User: The target is a STAS domain-containing protein from Leptospira.

Target sequence: MAKLELQGKQGTVRFDNQLLDGYEKVFDEISDYASRGQFQNLILDLTSTRKITSSGVAKLLTLKNLMDHFGVKLEVMNLHPPLLDVLKKFKVDVMLKIRS

Starting minibinder sequence: SPTEKEIKKGFMAIAVKRMLLNITEDNPELFKEVEKVSVFDLKSLEKLTKKVLKKVEEDISEDDFKILFEILKIFFNEMAKQ

Folding the sequences together gives this model.
Amino acid sequence: MAKLELQGKQGTVRFDNQLLDGYEKVFDEISDYASRGQFQNLILDLTSTRKITSSGVAKLLTLKNLMDHFGVKLEVMNLHPPLLDVLKKFKVDVMLKIRS
Amino acid sequence: SPTEKEIKKGFMAIAVKRMLLNITEDNPELFKEVEKVSVFDLKSLEKLTKKVLKKVEEDISEDDFKILFEILKIFFNEMAKQ
């Protein structure tokens, strides 16, 4: 089960399933904590993630805009190359500001 | 003051607009139409999304079009729930 972990003003979420889909409670928790100023940057750790659904993409894009609204820097880490290739379609990687 | 649901809906609309801007960057006339649309006017945003999809369908692979269509459809379905 993915969990939002706080260390100072840094949040981290480690997605534990190979498929990034669902996780509604953790996305809601992120939104709630960000709205209350609980962190200034958020790391999404995709070490275990191999695939993402269209719904997962939509959630990540919405989350990015929400984090920008609250001034929270979103970072995506440990992204596997095949998944990065999927996100490059229609420049989703650019919208998420994924750095190589 | 807006609720959390209204805030999320607004950011879904922003994500749609950003996707449409990316898709139309090589079509100046469509790009200008997308720049003008208000993210607060979801009916106009959806109408413009359908227009953009019709124009790009000829220019991208069937598989890429299916992915794009599914993402945009999910956004509008989710915004309609809220």

All structures and binding effects discussed here are computed predictions rather than measurements.

The first step is I23->V, in the binder's first helix: keep or toss, binding-wise?

Advisor: Keep; predicted binding improves. I23 has no steady contact with the target, whereas the smaller V23 rests against F90 in a target loop. Binder N22 also gains a hydrogen bond to that residue's backbone, so the shorter side chain may let the loop settle closer. This variant becomes the reference, the best design so far, on which further mutations are made.

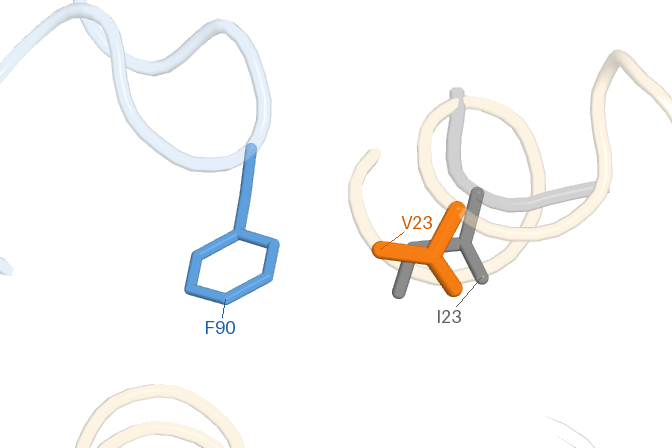
I23->V beside target F90, with the old side chain gray, the new one orange and the target's residues blue. Dashes in these pictures mark polar contacts in a single prediction; a bond that most other predictions lack is treated as absent in the text.

User: Do I71->M and I74->H together, in helix 4, reduce the binder's affinity?

Advisor: Yes, they reduce predicted affinity sharply. M71 keeps isoleucine's contacts with target S54 and V57 and adds F90, while position 74 shifts from target S54 and S55 to S55 and A58. The new side chains may fit poorly against these small residues, but neither can be blamed separately. The reference stands.

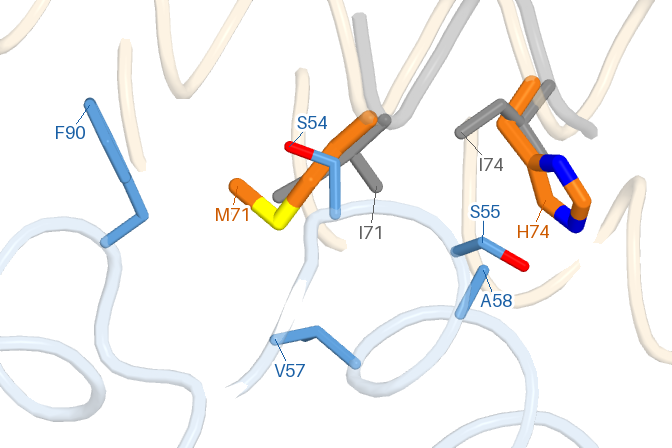
I71->M and I74->H with target S54, S55, V57, A58 and F90.

User: How is the thermodynamic favourability of binding affected by K8->S with I60->D?

Advisor: It goes down steeply in the prediction, so both are dropped. In the reference, K8 in helix 1 grazes target D28 and T62, and I60, in a binder loop, lies against target F90. The variant cannot be placed reliably, so its contacts are unknown. A charge beside that aromatic ring could be costly, though either mutation may be responsible.

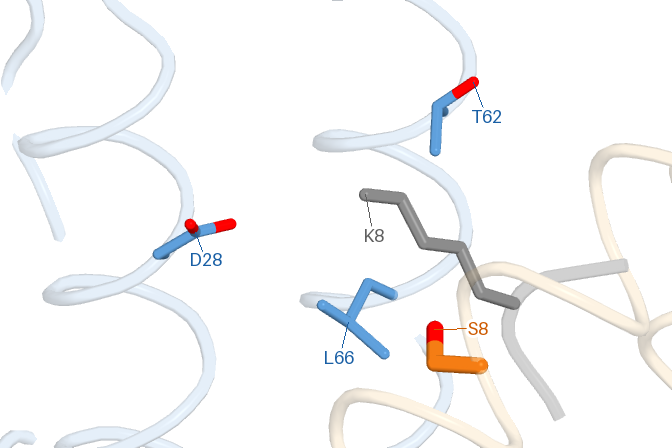
K8->S with target D28, T62 and L66.

User: Does E25->L make this a better binder?

Advisor: No, it is predicted to be a worse one. E25, in a binder loop, forms a salt bridge with target K91. Leucine still touches that lysine but cannot pair with its charge, which probably explains the loss. E25 stays.

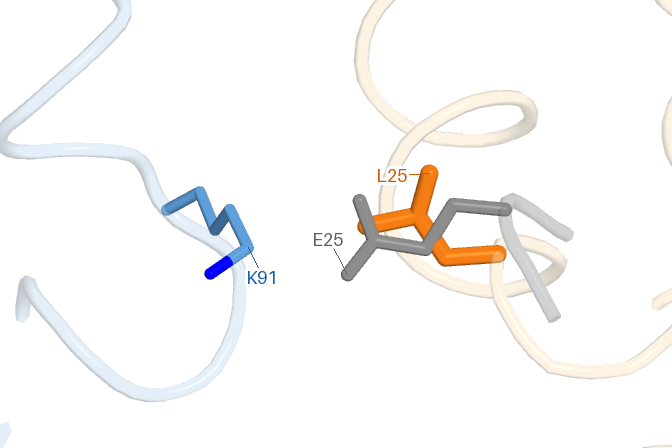
E25->L beside target K91.

User: Is binding diminished in the E4->L variant?

Advisor: No; predicted binding is enhanced. E4, early in helix 1, has no stable partner in the reference, while L4 reaches target S31, L66 and F70, apparently covering a largely hydrophobic patch. Binder K8 also gains a hydrogen bond to target S31 and contact with L66, although binder D64 loses its packing against target K89. L4 joins the reference.

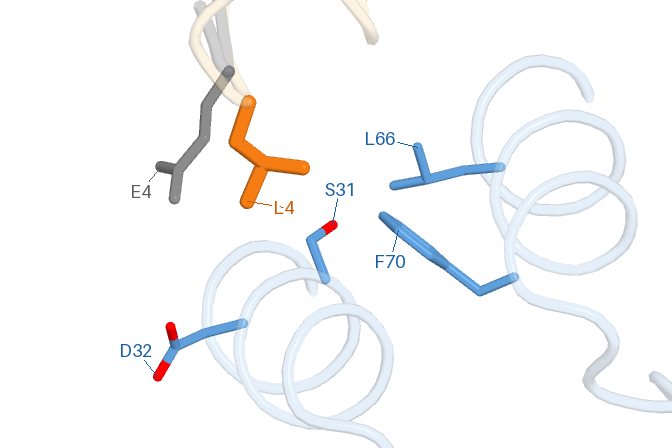
E4->L with target S31, D32, L66 and F70.

User: Does I14->L make the binder stickier?

Advisor: No, it is about equally sticky as modelled. Either side chain at this helix 1 position only brushes target N65. Binder R18 gains a hydrogen bond to that asparagine, and binder M19 meets target L61, but with no clear benefit. The reference keeps I14.

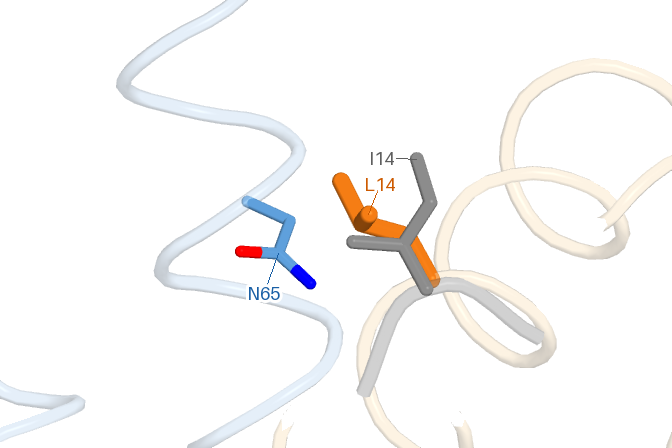
I14->L beside target N65.

User: F75->K: keep or toss?

Advisor: Toss; predicted binding worsens greatly. F75 in helix 4 covers target A58 and L61, and the lysine variant has no dependable bound arrangement. A flexible, charged side chain is presumably a poor substitute for a ring on this nonpolar surface.

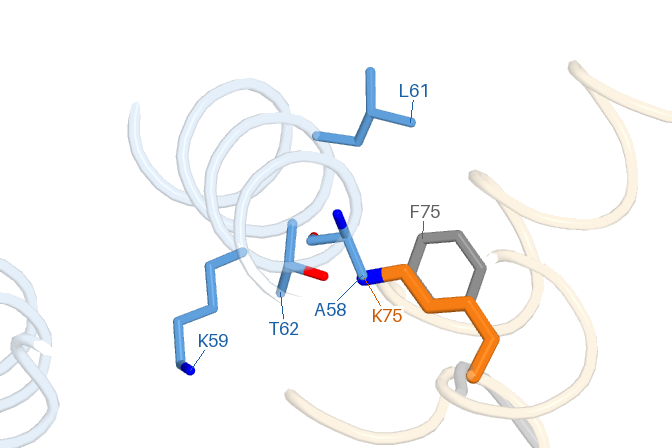
F75->K laid onto the earlier design's pose, with target A58, K59, L61 and T62.

User: Does L4->I reduce affinity for the target?

Advisor: Yes, it reduces computed affinity. L4 touches target S31, L66 and F70, but I4 retains only F70. Both are hydrophobic, so shape is the likely cause: isoleucine branches nearer the backbone and seems to cover less of the patch. Added packing by binder K8 and D64 does not compensate, and L4 stays.

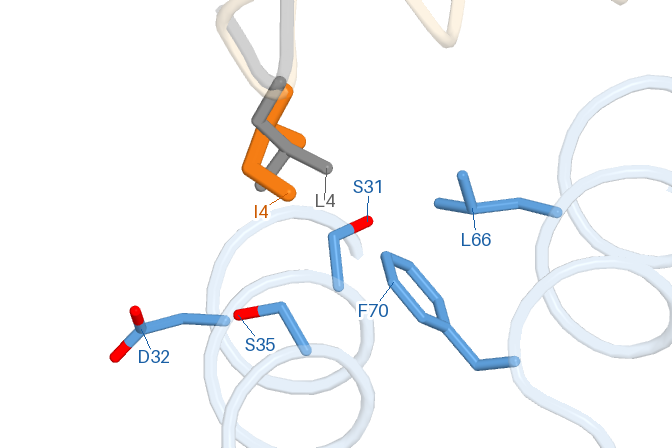
L4->I with target S31, D32, S35, L66 and F70.

User: What happens to the favourability of binding with K8->I and I71->V?

Advisor: It is predicted to fall a long way. Binder K8 has a salt bridge to target D28, a hydrogen bond to S31 and contact with L66; I8 preserves only the last. Binder V71 still meets target S54 and V57, while binder V23 loses target F90. The missing polar bonds are a plausible cause, but the smaller valine may contribute too. Neither mutation is kept.

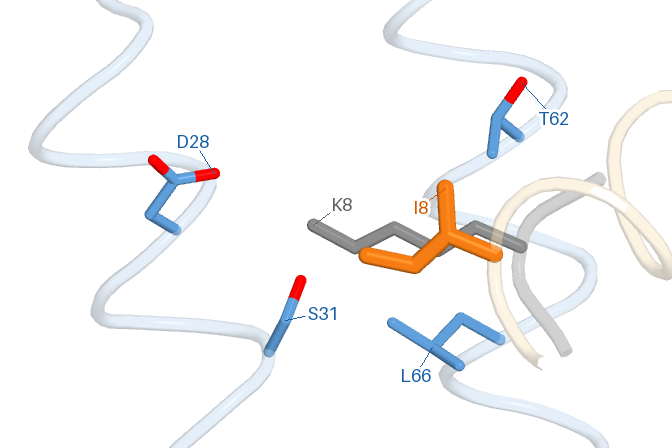
K8->I with target D28, S31, T62 and L66.

User: Does I71->F make a better binder?

Advisor: No, a far worse one by prediction. I71 sits against target S54 and V57, and with phenylalanine there the binder's placement becomes uncertain. The ring may be too bulky to fit against this target helix. The reference retains I71.

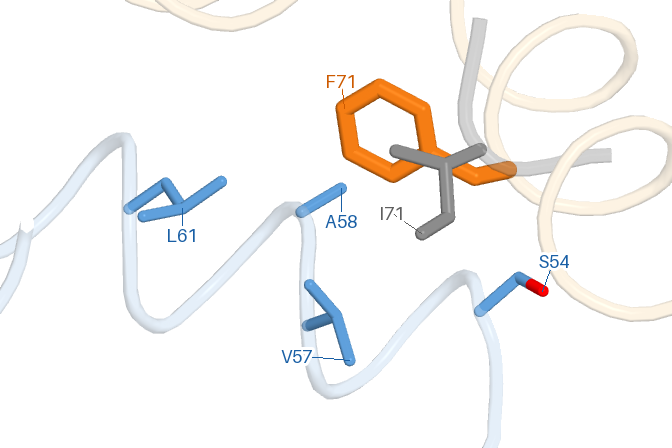
I71->F with target S54, V57, A58 and L61.

User: Is binding diminished by R18->L?

Advisor: Yes, modelled binding is greatly diminished. Arginine and leucine at this helix 1 position both lie against target M95, so the contacts do not explain the drop. R18 stays.

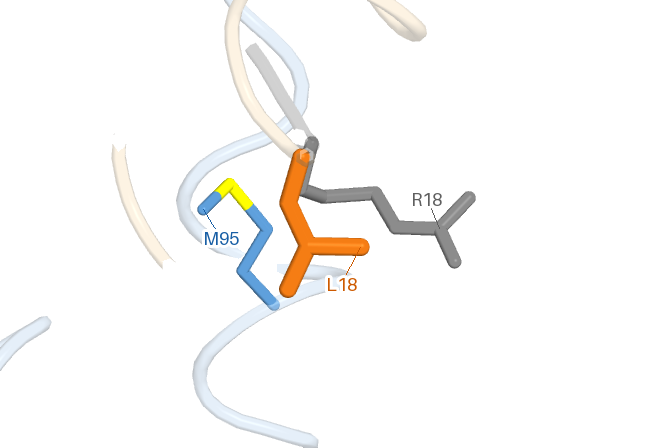
R18->L beside target M95.

User: Does I67->M make the binder stickier to the target?

Advisor: Yes, it is expected to be stickier. I67 in helix 4 contacts target K89 and F90, whereas M67 contacts V86 and F90. Binder D64 also regains its packing against target K89. The longer, flexible methionine may reach further into this hydrophobic spot, and it enters the reference.

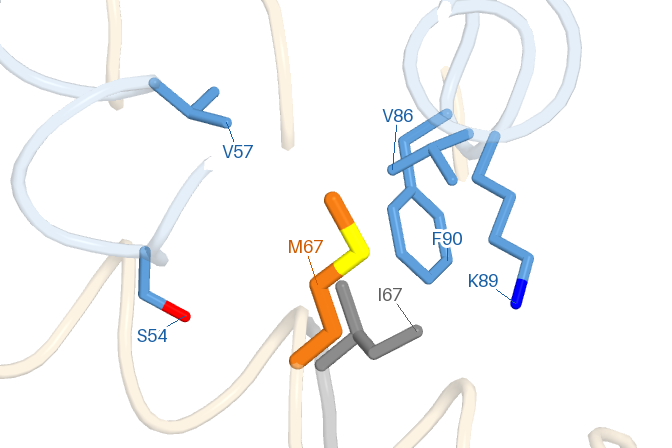
I67->M with target S54, V57, V86, K89 and F90.

User: This step pairs I14->L with I74->T: keep or toss?

Advisor: Keep both; predicted binding improves, making this the reference. Binder L14 still only skims target N65, to which binder R18 again gains a hydrogen bond. Position 74 moves from target S54 and S55 to S55 and A58. Since I14->L alone is neutral in an earlier step, threonine probably supplies the gain, perhaps because a small, partly polar side chain suits this serine-lined surface. H74 has the same partners in a much poorer variant, so touching them is no guarantee.

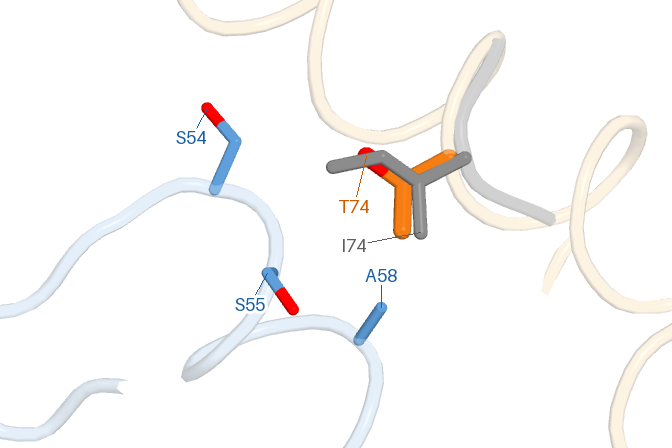
I74->T with target S54, S55 and A58.

User: Does D64->Q reduce the binder's affinity?

Advisor: Yes, predicted affinity drops. D64 in helix 4 lies against target K89 and forms a salt bridge with it. Neutral Q64 touches target F90 instead, and binder M19 loses contact with that ring. Losing the charge pair is the likely cost, so D64 remains.

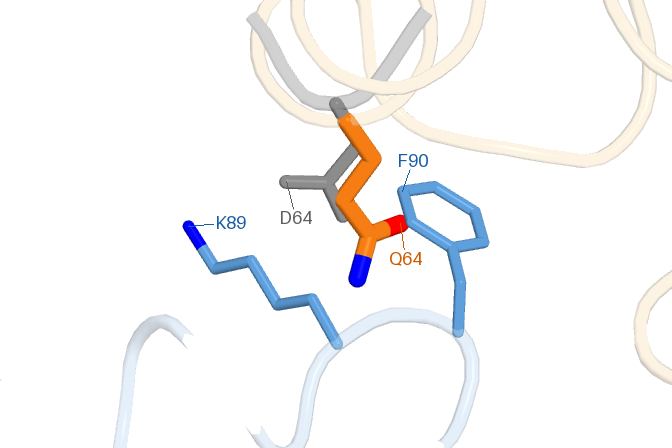
D64->Q with target K89 and F90.

User: How does F75->H affect the thermodynamic favourability of binding?

Advisor: Computed favourability goes far down. H75 retains target A58 but loses L61, and binder M67 loses a contact it makes with target K89 in the current reference. Histidine is smaller and more polar than phenylalanine; together with the lysine result, this suggests the site needs hydrophobic bulk. F75 stays.

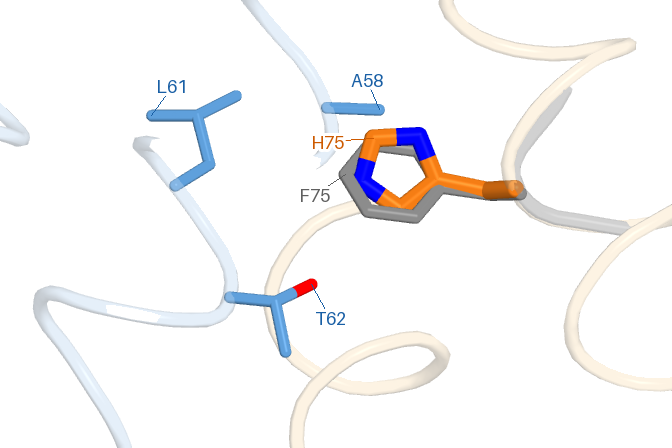
F75->H with target A58, L61 and T62.

User: Do K8->Y and D64->Y make this a better binder?

Advisor: No, the prediction is a much worse one. Y8 touches target T62 in place of D28 and L66, while Y64 leans on target K89 and F90. Both positions lose their salt bridges, and binder N22 loses its hydrogen bond to the target backbone. New contacts, including a hydrogen bond from binder T74 to target S54, apparently cannot make up for this. The pair does not reveal each mutation's share, and neither is kept.

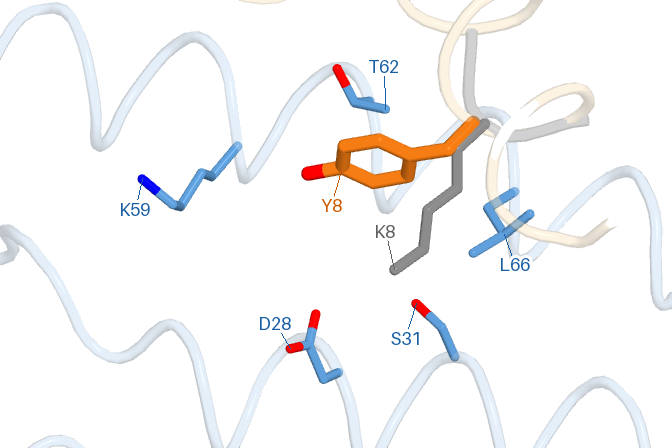
K8->Y with target D28, S31, K59, T62 and L66.

User: Which design is best overall?

Advisor: The one carrying E4->L, I14->L, I23->V, I67->M and I74->T, which is predicted to bind far better than the starting design.

Its sequence: SPTLKEIKKGFMALAVKRMLLNVTEDNPELFKEVEKVSVFDLKSLEKLTKKVLKKVEEDISEDDFKMLFEILKTFFNEMAKQ

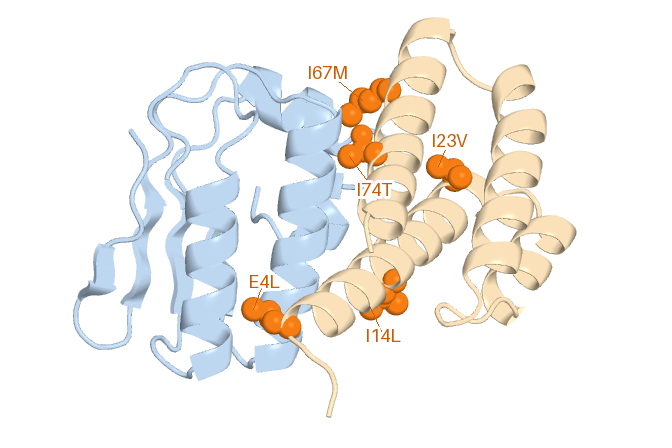
The whole final complex, with the target pale blue, the binder pale orange and side chains that differ from the start as orange spheres.

User: What does this target want from a binder?

Advisor: The predictions favour well-fitted hydrophobic side chains on binder helices 1 and 4. Leucine at 4 suits the patch by target F70, isoleucine at 71 fits target S54 and V57, and phenylalanine at 75 covers target A58 and L61. Around target F90, they favour a small valine at 23 and a flexible methionine at 67, alongside binder M19, I60 and L68. Threonine appears to suit position 74. Binder F11 and M12 also line the interface, though no step tests them.

They also favour complementary charges: binder K8 with target D28, binder E25 with target K91, and binder D64 with target K89. Binder R18 is worth retaining, although the reason is unclear, and binder N22 adds a hydrogen bond to the backbone of target F90.

They argue against trading those salt bridges for neutral packing, putting polar or charged residues at 75, or placing a bulky ring at 71. Shape seems to matter alongside hydrophobicity, since even isoleucine for leucine at 4 weakens predicted binding.